Mutations in a minibinder against a Sphingobacteriaceae DUF4377 domain-containing protein

Target sequence: MKKLLSILCIAVIAFTASSCKKETIVAPNNNQTILVNLRSQDWVTTDNGKNYTQIIDVPELDSYLTDHAGVLVYLTINDGVYEQVPEVYQGVSYSYTYSQGTVVLYAQSYDGAQTTPVPPNAIAKIVLVDSN

Starting binder sequence: SHAVAEEAARLFYEFIGRSLEAAKIFKDEKDLYRYVAQEGKNLIAELKRIKDASGGDEEVTRMYNKLKVILEMVVRALEALAQ

In silico complex, binder last:
Amino acid sequence: MKKLLSILCIAVIAFTASSCKKETIVAPNNNQTILVNLRSQDWVTTDNGKNYTQIIDVPELDSYLTDHAGVLVYLTINDGVYEQVPEVYQGVSYSYTYSQGTVVLYAQSYDGAQTTPVPPNAIAKIVLVDSN
Amino acid sequence: SHAVAEEAARLFYEFIGRSLEAAKIFKDEKDLYRYVAQEGKNLIAELKRIKDASGGDEEVTRMYNKLKVILEMVVRALEALAQ
């Protein structure tokens, strides 16, 4: 009972959570840079910290760009250093998937079998690169 | 359309409510977890039909993609608990 309630509560939180989009920059060459605040509290887990997920709404990622653009993601803890994702760094695997309107970030231990601390506050830089 | 995307959201909340009601009825927790996981899979399939019927409506597609990710998390968690 309590585990089901917890899982259902997590699902509702994930559905209602909003990314705090900081800004979108459209370059003269039609590339777009989207900066997203990733709050530590917005990462959700259903397996006690083995996997964390954060769902980002990206309405700029329309059907055309989903099929024809490259989607690049970088993370920073706002210290002037950006790390390319996907990566494994200090035992933590960061990765992402995308589909129309959505970028999903994942954080897990290297092998997915161990718990890891919830990710810290960060900024995601999402770059949509039109391949035309 | 916006109305169709809102219906998808309503179906998600109805799934949440029905799952909570099922928890009052099932005696065996693993049977409950399997039941809710299957209902989650059924909802994903229904949402896909709604998305397909929308003719590629952008708002409906975004809602479907978001709910699919969430429901797959729920299903995986419940299937693990049911083992």

The site combines the target's largely hydrophobic N-terminal helix with strands and loops around its Ile55, Asp57 and Ser99. The 83-residue binder meets the target helix with all three of its own helices, and helix 3 also reaches the strands. All structures and binding effects are computational predictions, with no experimental measurements behind them. Mutated positions always belong to the binder, and each variant is compared with the parent sequence, the best design so far, which only an improvement replaces.

Thr61Asn and Asn65Thr alter helix 3, where Thr61 touches target Gln100 and Asn65 hydrogen-bonds to target Ser99 and the Gln100 backbone. Checked in silico, the pair looks like a downgrade. Asn61 bonds to target Gln100 and Thr65 to Ser99, but the backbone bond from position 65 and the salt bridge from binder Lys66 to target Asp57 disappear, which may explain the decline.

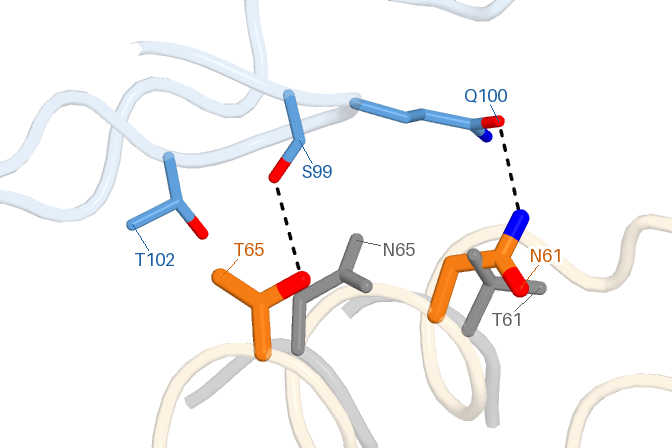
Thr61Asn and Asn65Thr, with old side chains gray, new ones orange, and target Ser99, Gln100 and Thr102 blue. The close-ups each come from a single predicted structure, whose polar contacts are dashed; the text counts only contacts that most of the models share.

Tyr33Leu changes a residue grazing the target's N-terminus, and Ile70Trp one nestled among target Ala11, Ala14, Phe15 and Ile55. In their presence, predicted binding appears greatly diminished. No reliable pose emerges; tryptophan may be too large for this junction of helix and strand.

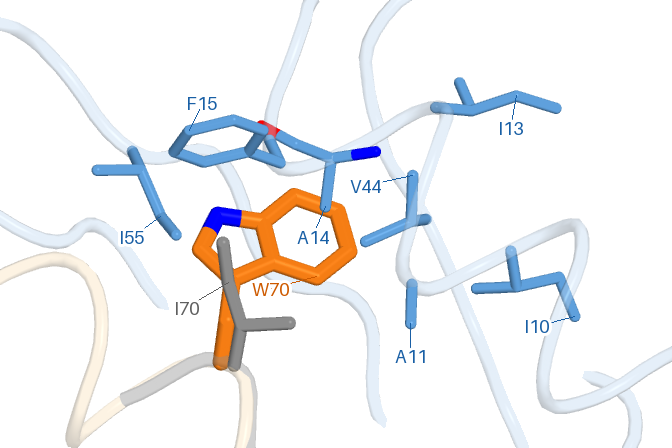
Ile70Trp, laid onto the parent's pose, with target Ala11, Ala14, Phe15 and Ile55.

Leu32Ala shortens a contact with target Leu4, while Lys66Tyr replaces the lysine linking target Phe15 and Asp57. The variant's computed affinity comes out far behind that of the parent sequence. Its placement is uncertain, but losing both hydrophobic surface and a complementary charge is a plausible cause.

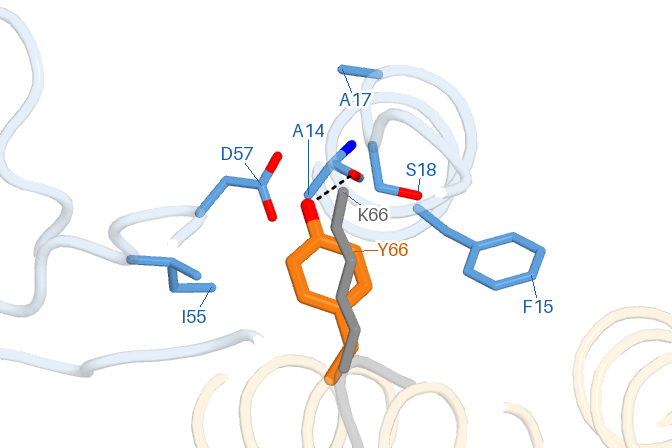
Lys66Tyr with target Phe15, Ser18, Ile55 and Asp57.

Tyr33Leu, at the target's N-terminus, is next paired with Met73Trp, whose methionine rests on target Val44 and Thr53. In silico, this looks like a large downgrade. The complex cannot be modelled with confidence. A rigid ring may fit the strands poorly, although Tyr33Leu could also be responsible.

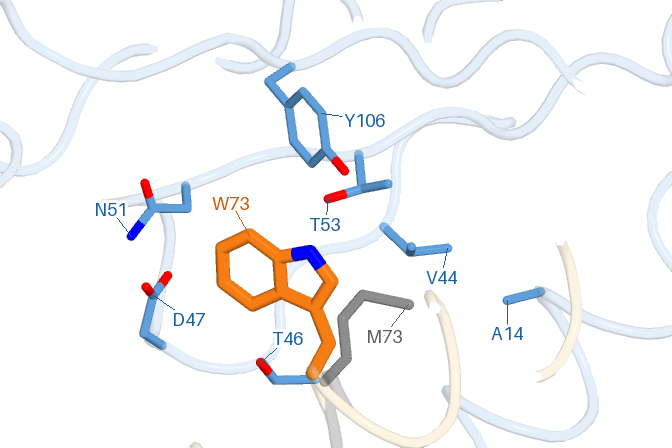
Met73Trp, laid onto the parent's pose, with target Val44, Thr46 and Thr53.

Glu7Leu affects a position without steady target contact, and Leu81Glu one lying against target Lys3. With both present, predicted binding appears enhanced, and both are carried forward. Glu81 adds a salt bridge to that lysine, while binder Tyr33 and Ala77 settle against target Leu4 and Thr46, respectively. A polar residue probably suits this charged edge, though neither mutation is tested alone.

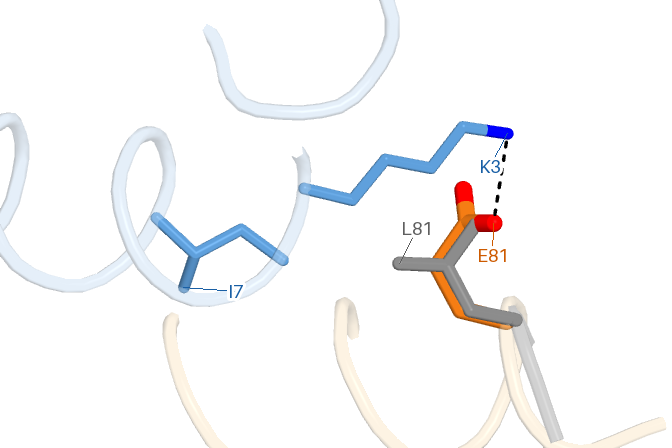
Leu81Glu with target Lys3 and Ile7.

Ala9Tyr and Ile70Met change two neighbours of target Phe15, the isoleucine also touching target Ala11, Ala14 and Ile55. Modelled affinity falls far behind the parent's. There is no dependable pose to inspect, but the space around the target's ring may accept neither extra bulk nor a different shape.

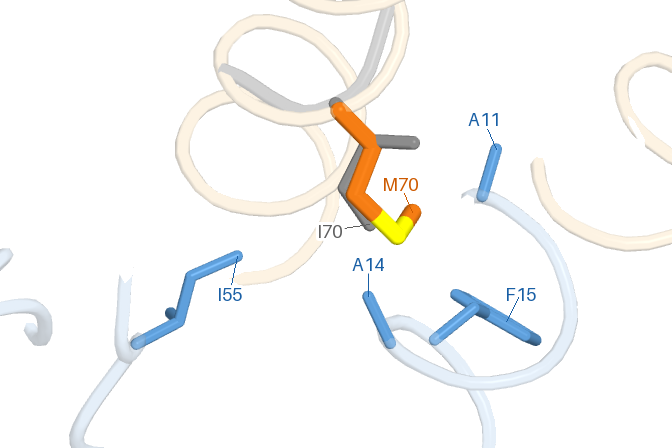
Ile70Met with target Ala11, Ala14, Phe15 and Ile55.

Ala23Gly removes a methyl group touching target Met1, and Asn65Gln lengthens the amide bonded to target Ser99 and Gln100. Computationally, the pair looks like a severe downgrade. No arrangement is predicted reliably. Glycine may loosen helix 1, and glutamine may overshoot its hydrogen-bond partners.

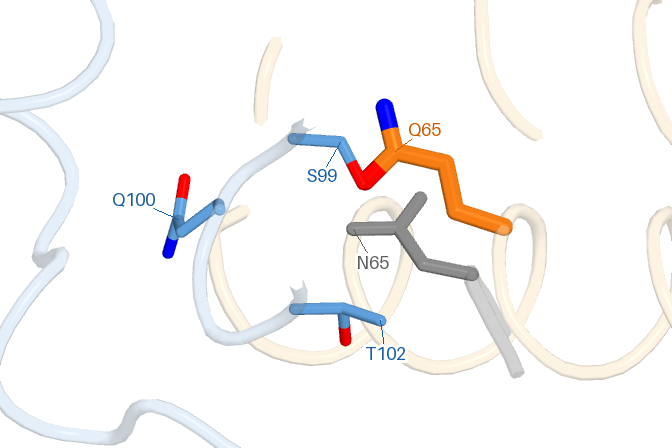
Asn65Gln with target Ser99, Gln100 and Thr102.

Phe12Trp enlarges a ring set against target Ala11, Val12 and Phe15, while Tyr33Glu replaces one against target Leu4. In their presence, modelled binding appears diminished. Trp12 keeps the same partners, but Glu33 leaves Leu4, and binder Ala9 and Ser19 lose their contacts with the target helix. A charge probably suits the leucine poorly, and the larger ring may shift the helices.

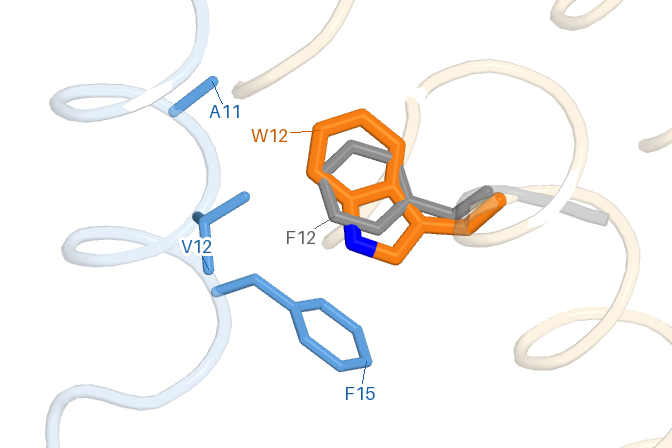
Phe12Trp with target Ala11, Val12 and Phe15.

Leu20Val trims a contact with target Leu8, and Glu81Gln neutralizes the partner of target Lys3. Predicted affinity comes out about even, so the parent sequence stays. Val20 only brushes the target, and Gln81 remains against Lys3 without a salt bridge, suggesting that the charge pair is dispensable.

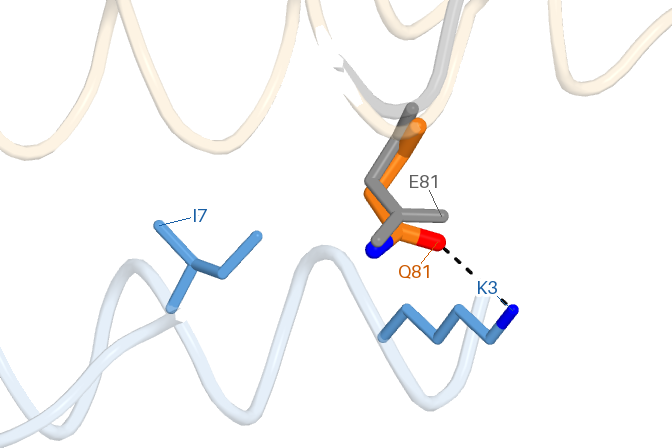
Glu81Gln with target Lys3 and Ile7.

Lys66Arg changes the link between target Phe15 and Asp57, and Leu78Phe a contact with target Leu4 and Ile7. Checked in silico, the variant looks like a step down. Arg66 keeps the salt bridge and adds backbone hydrogen bonds, and Phe78 reaches target Leu8. However, binder Leu32 and Val36 both leave target Leu4, so the new contacts may come at the expense of existing packing.

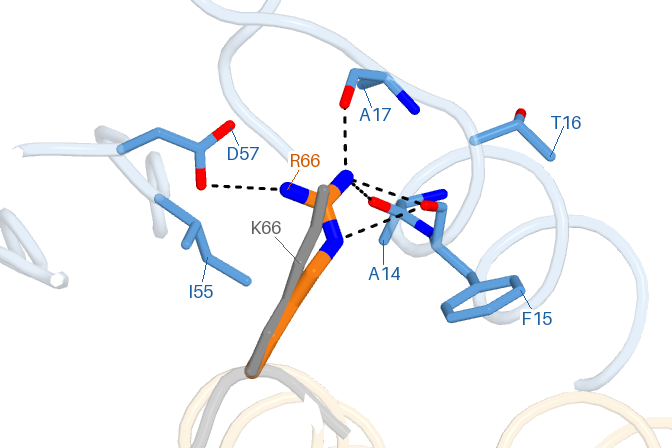
Lys66Arg with target Ala14, Phe15, Ala17, Ile55 and Asp57.

Phe15Ile replaces the binder's own Phe15, which grazes target Leu8, and Arg62Pro a residue against target Pro59 and Gly101. With these mutations, predicted binding appears reduced. Ile15 has no steady contact, Pro62 meets target Gln100 and Gly101, and binder Met73 leaves target Val44. Proline, lacking a backbone NH, may disturb helix 3.

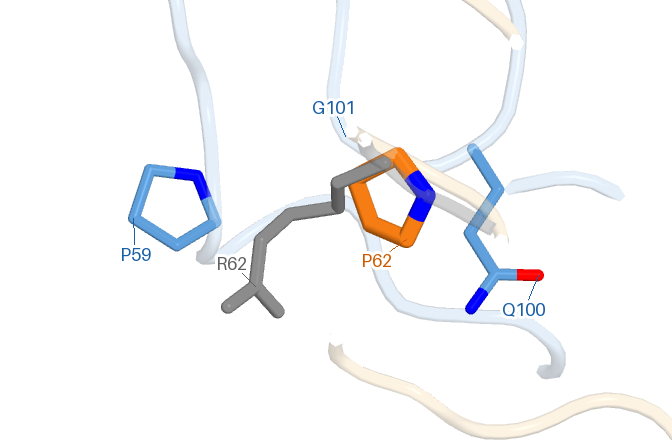
Arg62Pro with target Pro59, Gln100 and Gly101.

Phe15Trp enlarges the same binder ring near target Leu8, and Asp28Ser alters a loop residue with no steady target contact. Computed affinity comes out ahead, and this variant becomes the parent sequence. Trp15 now lies against Leu8, whereas Ser28 stays off the target, so the indole's reach is the likelier cause. Binder Val74 also gains target Ala11, while contacts with target Leu4 and Ile7 thin out.

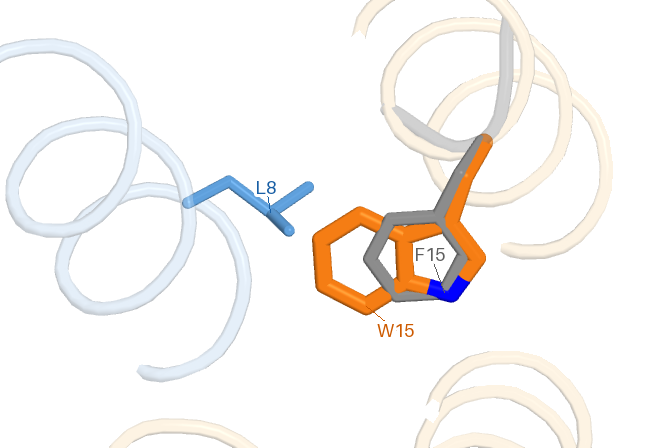
Phe15Trp with target Leu8.

Tyr33Lys and Val36Phe replace two helix 2 residues covering target Leu4. In silico, the pair looks like a major downgrade. Lys33 scarcely reaches the leucine and Phe36 finds no steady partner, suggesting that charge and bulk together spoil this hydrophobic cover.

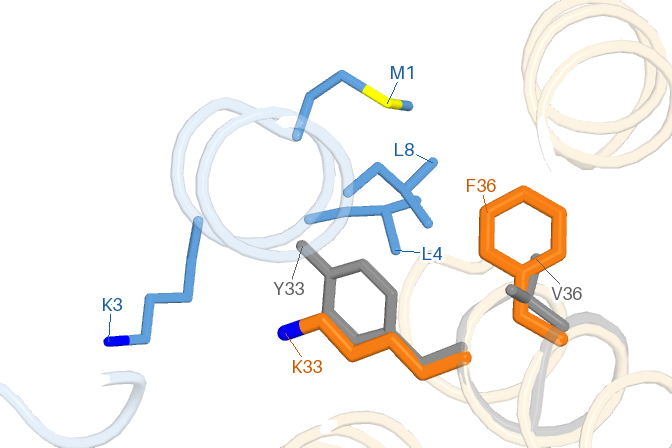
Tyr33Lys and Val36Phe with target Met1, Lys3, Leu4 and Leu8.

Trp15Phe reverts the ring against target Leu8, and Val69Pro changes a residue seated on target Ile55 and Val104. In their presence, modelled binding appears sharply diminished. Both new residues only skim their partners, and proline within helix 3 probably compounds the lost packing.

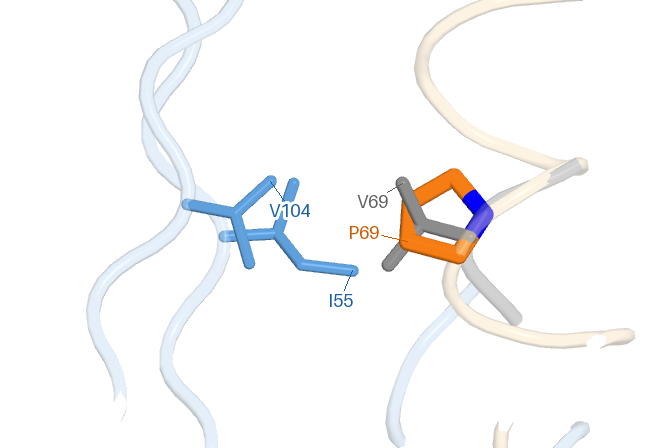
Val69Pro with target Ile55 and Val104.

Val36Ala shortens a contact with target Leu4, while Glu58Pro replaces a residue loosely adjoining target Pro59, Asp62 and Gln100. Predicted affinity comes out roughly level, and neither mutation is kept. Ala36 just reaches target Leu4, and Pro58 just reaches Gln100. Both changes may be tolerated, or removing an acid near target Asp62 may offset the weaker packing.

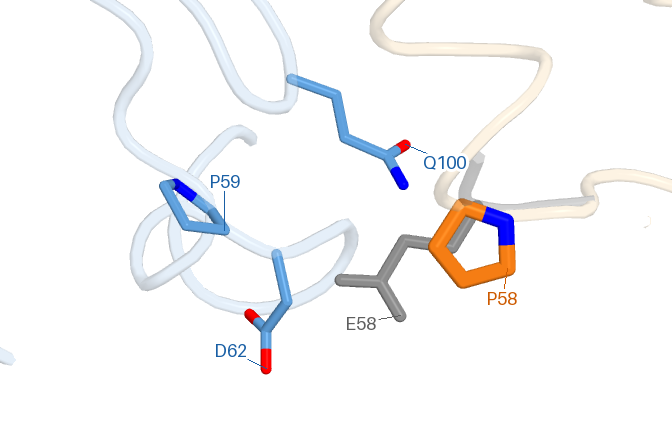
Glu58Pro with target Pro59, Asp62 and Gln100.

Ser19Ala alters a neighbour of target Leu8, and Asn65Tyr the amide bonded to target Ser99 and Gln100. Checked computationally, this looks like a downgrade. Ala19 keeps its contact, while Tyr65 touches both partners without hydrogen-bonding to either, the likelier source of the loss.

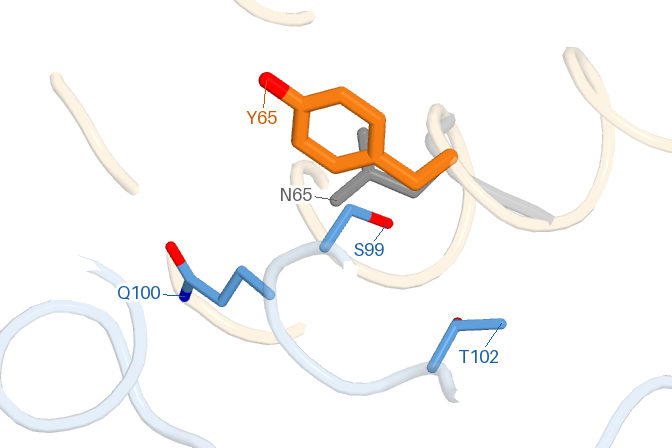
Asn65Tyr with target Ser99, Gln100 and Thr102.

Glu58Tyr replaces the acid near target Pro59 and Asp62, and Thr61Ser trims a residue against target Gln100. With both present, predicted binding appears weakened. Tyr58 gains packing and a hydrogen bond to the target Pro59 backbone, but Ser61 barely reaches Gln100 and binder Arg62 and Ala77 lose contacts. These losses may outweigh the gains.

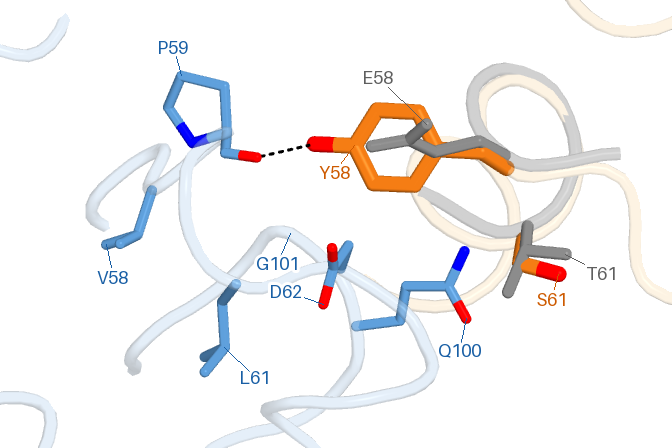
Glu58Tyr and Thr61Ser with target Pro59, Asp62 and Gln100.

Thr61His changes the contact with target Gln100, and Val69Trp that with target Ile55 and Val104. Computed affinity comes out far behind the parent's. His61 keeps its partner, and Trp69 adds target Thr53 and a hydrogen bond to target Tyr106, while binder Asn65 loses packing against target Ser99. The contacts do not readily explain so large a drop.

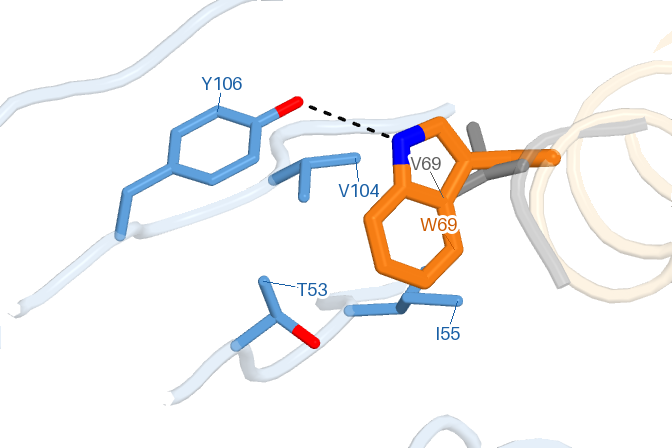
Val69Trp with target Thr53, Ile55, Val104 and Tyr106.

Glu58Ala removes the acid near target Asp62, and Val60Ala shortens a residue without steady target contact. In silico, the pair looks like an upgrade and is kept. Neither alanine makes substantial contact, but binder Arg62 gains a salt bridge to target Asp57, and binder Lys66 moves its hydrogen bond from the target Phe15 backbone to Ser18. Reduced repulsion and alanine's preference for helices may help seat helix 3.

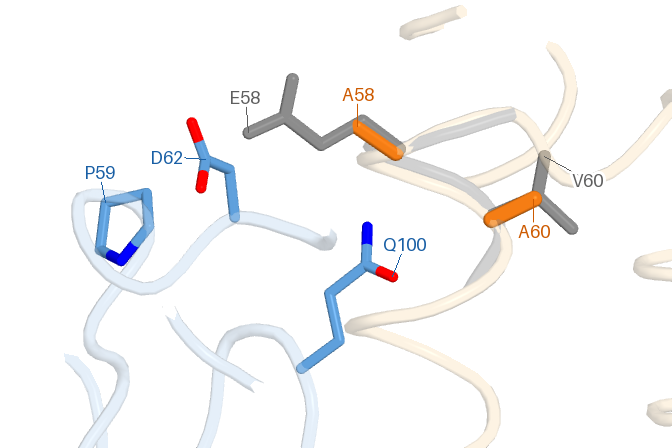
Glu58Ala and Val60Ala with target Pro59, Asp62 and Gln100.

The best design carries Glu7Leu, Phe15Trp, Asp28Ser, Glu58Ala, Val60Ala and Leu81Glu. It is predicted to be far better than the start, and its interface is modelled with confidence.

Final binder sequence: SHAVAELAARLFYEWIGRSLEAAKIFKSEKDLYRYVAQEGKNLIAELKRIKDASGGDAEATRMYNKLKVILEMVVRALEAEAQ

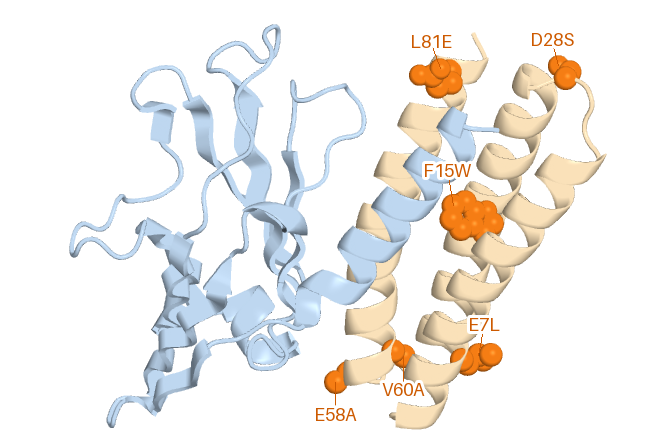
The final complex, with the target pale blue, the binder pale orange and side chains that differ from the start as orange spheres.

The predictions favor a closely fitted hydrophobic surface around the target helix, although paired mutations leave individual preferences as inferences. Binder Ala9, Phe12, Tyr13, Met63, Leu67 and Ile70 surround target Phe15. A large aromatic at binder position 15 joins Ile16 against target Leu8, and binder Leu32, Tyr33 and Val36 cover target Leu4. On the strands, the favored side chains are moderately sized and nonpolar, as in binder Val69, Ile70 and Met73.

Around this core, the predictions favor binder Thr61 and the short amide of Asn65 beside target Ser99 and Gln100, and basic residues, Arg62 and Lys66, facing target Asp57. They also favor a small neutral residue at binder position 58 and a polar one at 81. They disfavor extra bulk at binder positions 9, 12, 36, 69, 70, 73 and 78, charge at 33, replacement of Asn65, and proline at 62 or 69. Added contacts alone do not ensure better predicted binding, particularly when existing packing is lost.